# Designing an antibody Fv against a RelE/StbE family toxin

The target was an addiction module toxin of the RelE/StbE family from Dethiosulfovibrionaceae.

Target sequence: MDWTIEWSERSLKDLQSLEKQVRNRVYSYLDVISKLPNPRLRGRSLTGNLDEYWRYRIGDYRVICDIQDNRLIVLILQVGHRRDIYKRRSLMR

Starting Fv, numbered sequentially along each chain: VH: QVQLKESGPGLVAPSQSLSITCTVSGFSLTDYSINWVRQPPEKGLEWLGMILMFGKTKYNSALKSRLSITKDNSKSQVFLKMNSLQTDDTARYYCAMSDDDTSAAYWGQGTLVTVSA VL: NIMMTQSPSSLAVSAGEKVTMSCKSSQSLLSPNSGKNALAWYQQKPGQSPKLLIYWVSTRASGVPDRFTGSGSGTDFTLTINSVQTEDLAVYYCHQTYKGSTFGGGTKLEIK

Predicted structure:
């Protein structure tokens, strides 16, 4: 059963801000994900209170999503460079 | 510079609803979660709930039926609504910034809400 | 819900003494994905907002003196103040963020 990739408003803006080659890598990766019997065969969950969310790593970029099993949807919530994650952690440190 | 500031009504009559706004600066609400915590006078901290950076909410199960947390990312505002207030809801109400596996590093100063006839 | 139990509820010590306080959770706070326990300690001085002291059991927050140390794992955690100062008068709360969020009841520290 194929999964449908959907995009939030935020993630669509993220996608448009990427260089074309990076954007194409993200599309290609998610196309593979959409054809897996289980989109969780790649990536890993976030931790703590965010553990209902999933992430994929694509080179130096991360894709965060909400996998909705009852709808067969992978809703993309955020796409960003790994350095953005490190910068966010620095506010806590 | 990370800042959080709560703005609430001060005095509320019993059975009325409470609305408090947390205004944040120095970070994006799409990158961090916001917690609501209250503290009655001379008592301990009670977690009320949170809105996650991606929009889902979690609530203290004992209070869930009376609580609603929402946000407006573009305005950097988080909203707490609490229904059916009673005098034991008198407390200082805080908002605090956290991520998924660390505790809240930045807190507002809190706003006192007194529930009295 | 994860319950958090702190002990003792209060204690008094002289400046310079070592203080140890306990926090116990009703279930493990260990995240299998991160390998970290989602346990933090807060200090709340009279009239102030809570201040984060320690997160992930033992990591001190920015600006926190090294006399504050945290330890423990799973369900049993300890905050230690190695040489208490007069400004350490506060209530100390443990806090879990593994599932939702829960504060302990607090330990009040008084300085004689």

All structures and binding effects described here were predicted by computation, and none was measured.

## CDR-H2 and CDR-H3

The first candidate, VH L52I, was predicted to improve binding. Leucine had rested against target N49 and L50, whereas isoleucine, which branches closer to the backbone, met L50 and Y53. The pose shifted: VH D100 gained contact with target L46 and a salt bridge to R55, and VH T102 reached target L50. These gains may have outweighed the loss of VH F54's contact with target L50 and of a hydrogen bond between VL T97 and target N49. This candidate became the parent, the design on which further substitutions were made.

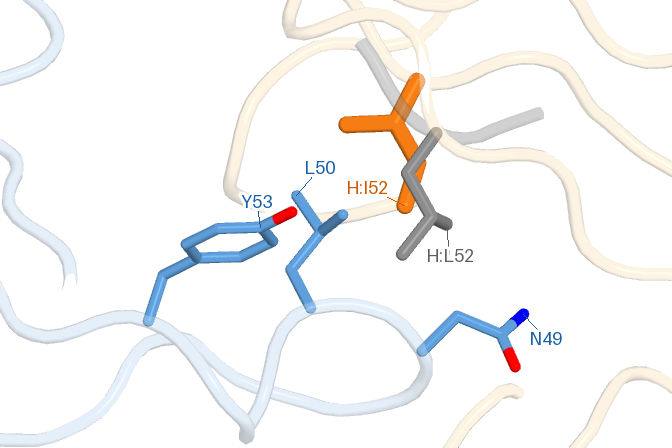
VH L52I beside target N49, L50 and Y53, with the old side chain in gray, the new one in orange and target residues in blue. Throughout, dashed lines are the polar contacts of just the one model drawn; the text goes by what most predictions agree on, which may be fewer bonds.

Combining VH D101S with VH S103T reduced predicted binding. In the parent, VH D101 lay against target Y86, near the like charge of target D84, and the backbone of VH S103 hydrogen-bonded to that same tyrosine. The candidate could not be placed reliably on the target, so neither substitution could be singled out. Both were dropped.

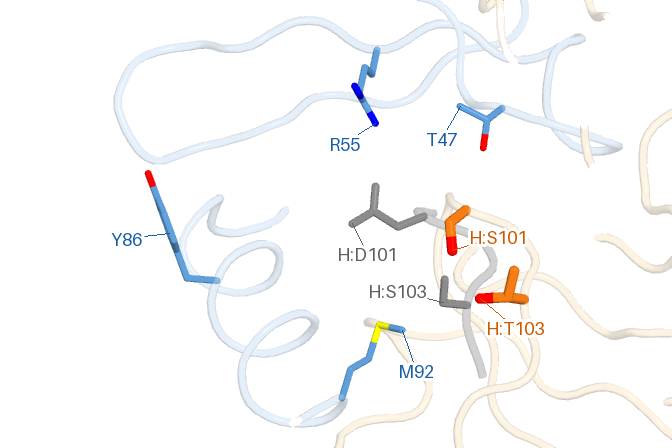
VH D101S and S103T with target T47, R55, Y86 and M92.

VH D101G left predicted binding essentially unchanged. Glycine removed both the charge near target D84 and the packing against Y86, and only grazed N49 and L50 in a shifted pose. VH K56 gained contacts with target Y53 and D66, but salt bridges were lost from VH K58 to target E52 and from VH D100 to target R55. The changes may have cancelled out, and the parent stayed.

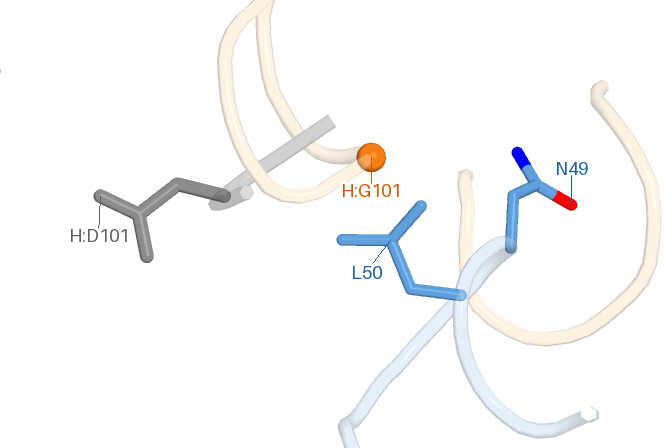
VH D101G near target N49 and L50, with the old binder laid onto the new pose.

Together, VH F54I and VH K56R were expected to hurt binding. The parent's phenylalanine sat against target Y53, I64, L77 and Q78, while its lysine paired with target E52. No dependable pose emerged for the candidate, which was discarded. A smaller isoleucine might cover this largely hydrophobic patch less well than a ring, though the pair did not isolate that effect.

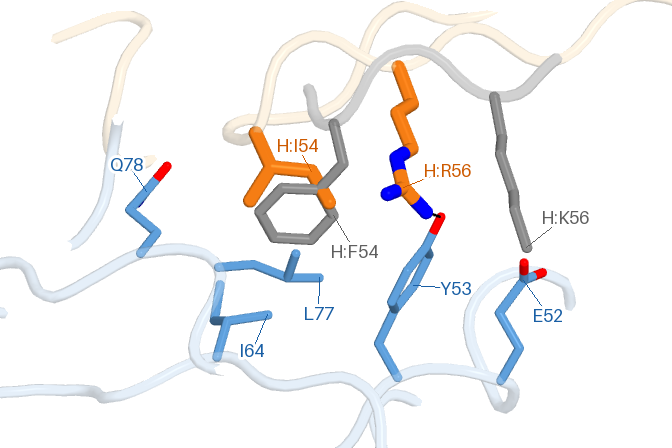
VH F54I and K56R with target E52, Y53, I64, L77 and Q78.

VH S98M was predicted to weaken binding and was not kept. This CDR-H3 serine had no consistent contact with the target, and the methionine candidate's placement was uncertain, so the contacts did not explain the result.

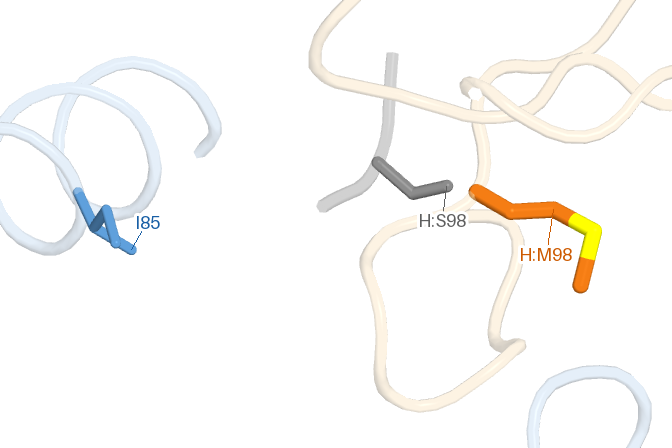
VH S98M shown with target I85.

With VH D100K, predicted binding was sharply reduced. The aspartate had touched target L46 and formed salt bridges with R55 and R62. Although no reliable pose was available, the likely explanation was that lysine exchanged attraction to those arginines for repulsion. The aspartate stayed.

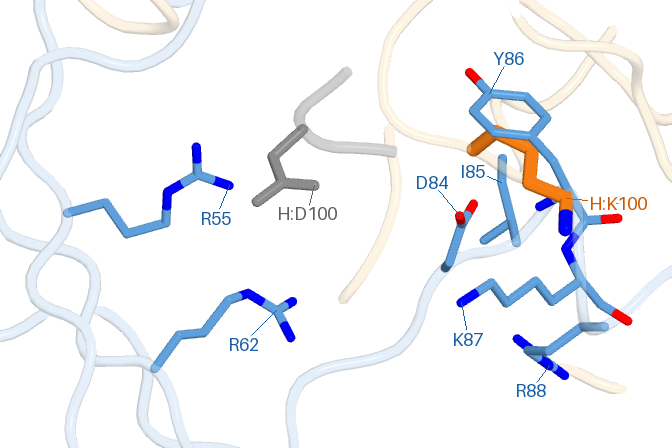
VH D100K laid onto the earlier design's pose, with target R55, R62 and the stretch from D84 to R88.

## CDR-L3 and target N49

VL G100L made no appreciable difference to predicted binding. The pose moved, but leucine kept glycine's backbone hydrogen bond to target N49, and its larger side chain found no new partner. The parent was retained.

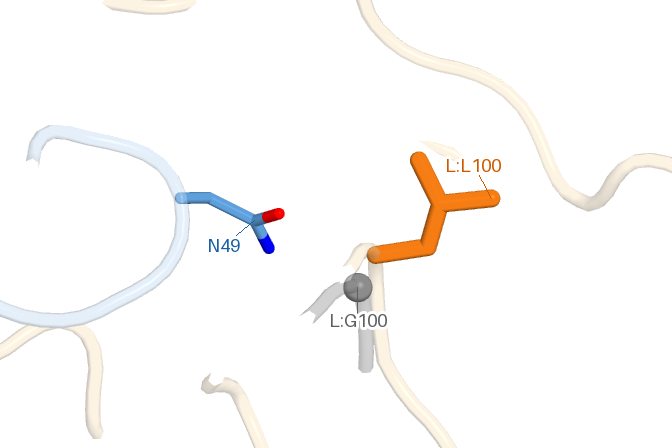
VL G100L beside target N49.

After VL T97I, predicted binding was about the same. Both residues hydrogen-bonded to target N49 backbone to backbone, an interaction that needs no particular side-chain group. Elsewhere, VH Y106 gained a hydrogen bond to the backbone of target M92, while VH T102 lost touch with target L50. The substitution was not carried forward.

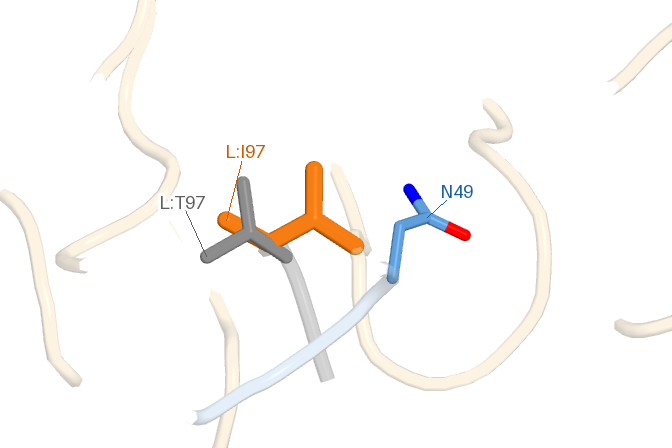
VL T97I beside target N49.

## The VH loops and the target's strands

The candidate carrying VH D31S and VH K56R was predicted to strengthen binding, and became the parent. VH position 31 traded a salt bridge with target R10 for a hydrogen bond to D84. At VH position 56, lysine's salt bridge to target E52 gave way to one between arginine and target D66, plus a hydrogen bond to Y53 and packing against Y53 and L77. Arginine's flat, charged tip suits such a mixed acidic and aromatic surface.

As the pose shifted, VH D99 reached target R88 and the VH D100 backbone bonded to target T47, while VH T30 let go of target R10 and VH M50 of target N49. VH K56R had also appeared in a rejected pair and was never tested alone, so the credit could not be divided.

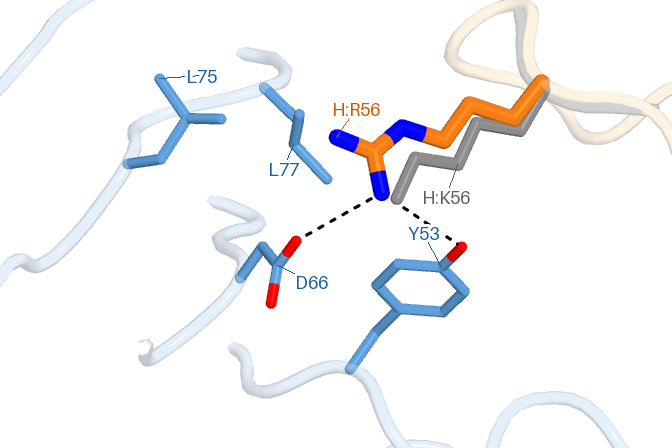
VH K56R with target Y53, D66, L75 and L77, the old binder laid onto the new pose.

VH M53F with VL T97V was expected to help binding, and both were kept. Methionine had packed against target I64, whereas phenylalanine spread across L46, R62, I64 and Q78. The valine preserved the backbone bond to target N49. Meanwhile, VH S31 picked up target R83, and VH Y32 lost its hydrogen bond to target R88. The ring's broader packing seemed the likelier cause, given the neutral result of VL T97I, but no candidate isolated it.

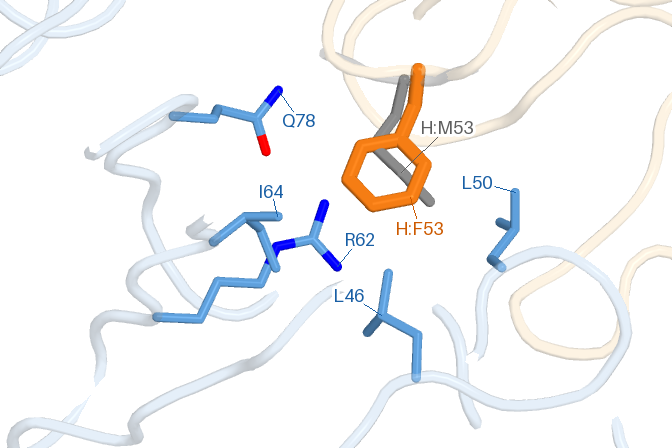
VH M53F among target L46, L50, R62, I64 and Q78.

## CDR-H1, CDR-H3 and the target's C-terminal region

VH D101N improved predicted binding and joined the parent. By now the aspartate had a backbone hydrogen bond to target T47. Asparagine only brushed target T47 and R88, and VH S31 lost its contact with target R83. These contacts did not account for the gain. Nor was removing the charge a sufficient explanation, since glycine had brought no benefit in an earlier parent.

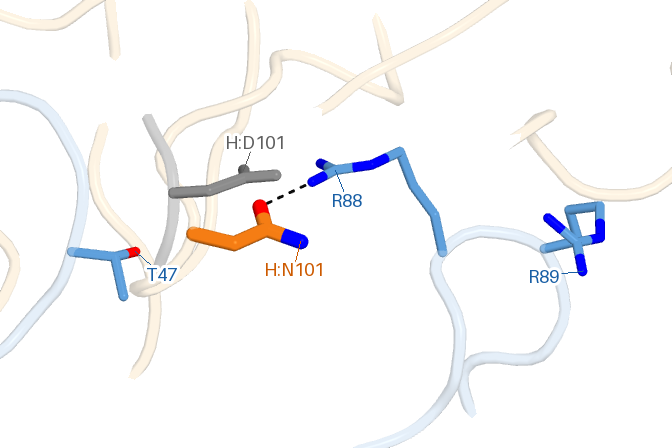
VH D101N near target T47, R88 and R89.

Predicted binding was improved by VH Y32K together with VH D99T, giving a new parent. The tyrosine had leaned on target L91, while lysine merely skimmed D84. Threonine gave up the aspartate's salt bridge to target R88 without a lasting replacement. The pose shifted, and VH V2 and VH Y106 also left target L91. These tail contacts were apparently dispensable, although their loss did not reveal why the pair helped.

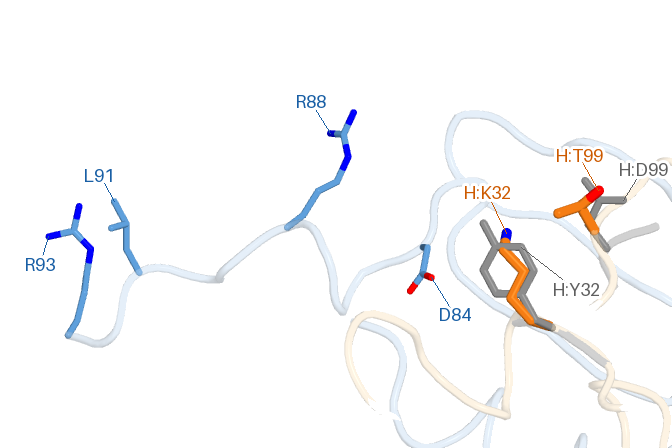
VH Y32K and D99T with target D84, R88, L91 and R93.

VH G26R had little effect on predicted binding and was set aside. Glycine's backbone had hydrogen-bonded to target Y86, which arginine scarcely contacted, suggesting that little depended on that bond.

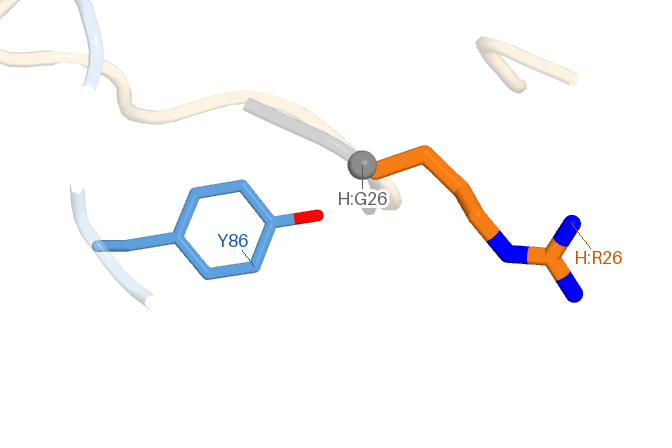
VH G26R beside target Y86.

## Polar positions in CDR-H1 and CDR-H2

Pairing VH S31N with VH K58H was predicted to impair binding severely. Serine had only glancing contact with target R62 and D84, while asparagine packed against D84 and hydrogen-bonded to it. Histidine, however, lost lysine's salt bridge to target E52 and its hydrogen bond to the N49 backbone, leaving only faint contacts. Being shorter and mostly uncharged, histidine was the more plausible cause, though it was not tested separately. Neither substitution was kept.

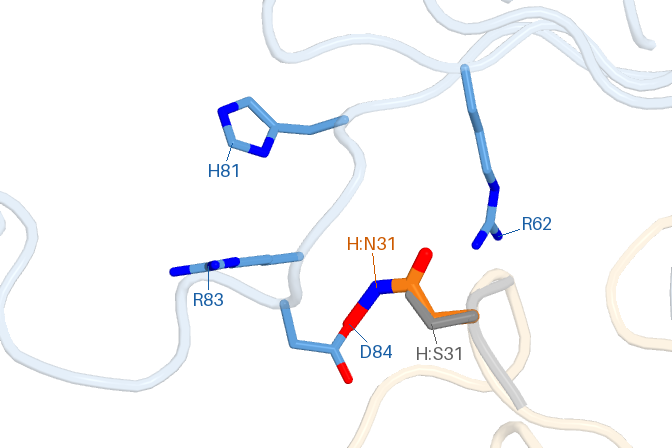
VH S31N with target R62, H81, R83 and D84.

VH S31E plus VH R56Y greatly reduced predicted binding, so the parent stood. Without a trustworthy pose, only the old contacts offered clues. Arginine had lain against target Y53 and L77 and formed a salt bridge with D66, which tyrosine could not reproduce. Glutamate may also have brought an unwelcome negative charge near target D84. Either or both could have been responsible.

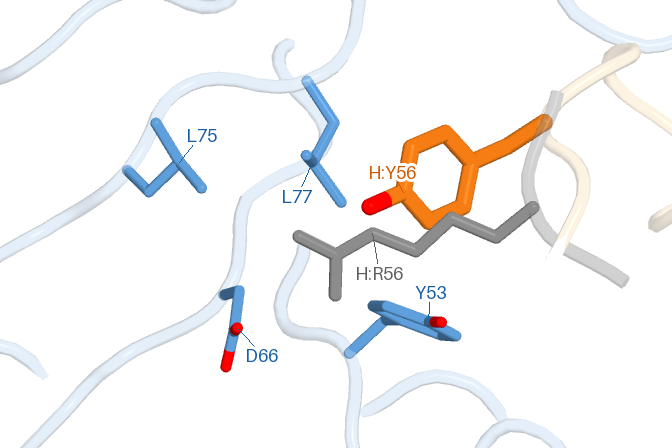
VH R56Y with target Y53, D66, L75 and L77.

## The whole interface

The best design overall carried VH D31S, Y32K, L52I, M53F, K56R, D99T and D101N, along with VL T97V. Its predicted binding was greatly improved over the start, and its interface was modelled with confidence.

Final sequence: VH: QVQLKESGPGLVAPSQSLSITCTVSGFSLTSKSINWVRQPPEKGLEWLGMIIFFGRTKYNSALKSRLSITKDNSKSQVFLKMNSLQTDDTARYYCAMSTDNTSAAYWGQGTLVTVSA VL: NIMMTQSPSSLAVSAGEKVTMSCKSSQSLLSPNSGKNALAWYQQKPGQSPKLLIYWVSTRASGVPDRFTGSGSGTDFTLTINSVQTEDLAVYYCHQVYKGSTFGGGTKLEIK

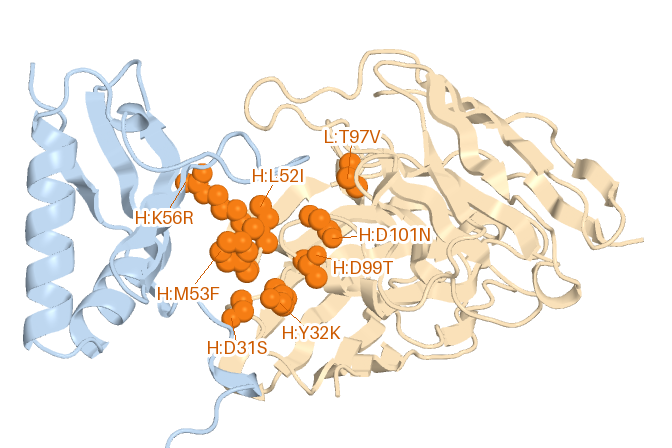
The final complex, with the target in pale blue, the binder in pale orange and side chains that differ from the start as orange spheres.

The predictions favored a hydrophobic CDR-H2 center, with isoleucine at VH 52 against target L50 and aromatic rings at VH 53 and 54 covering target L46, Y53, R62, I64, L77 and Q78. Around it, they favored complementary charges: arginine at VH 56 for target D66, lysine at VH 58 for target E52, and aspartate at VH 100 for target R55. Asparagine was preferred to aspartate at VH 101, and a small serine was acceptable at VH 31. VL 97 and 100 held target N49 through their backbones, and extra bulk there offered no predicted benefit.

The clearest thing to avoid was a positive charge at VH 100, and methionine at VH 98 was also disfavored. Paired substitutions argued, less directly, against giving up the ring at VH 54 or the positive charges at VH 56 and 58.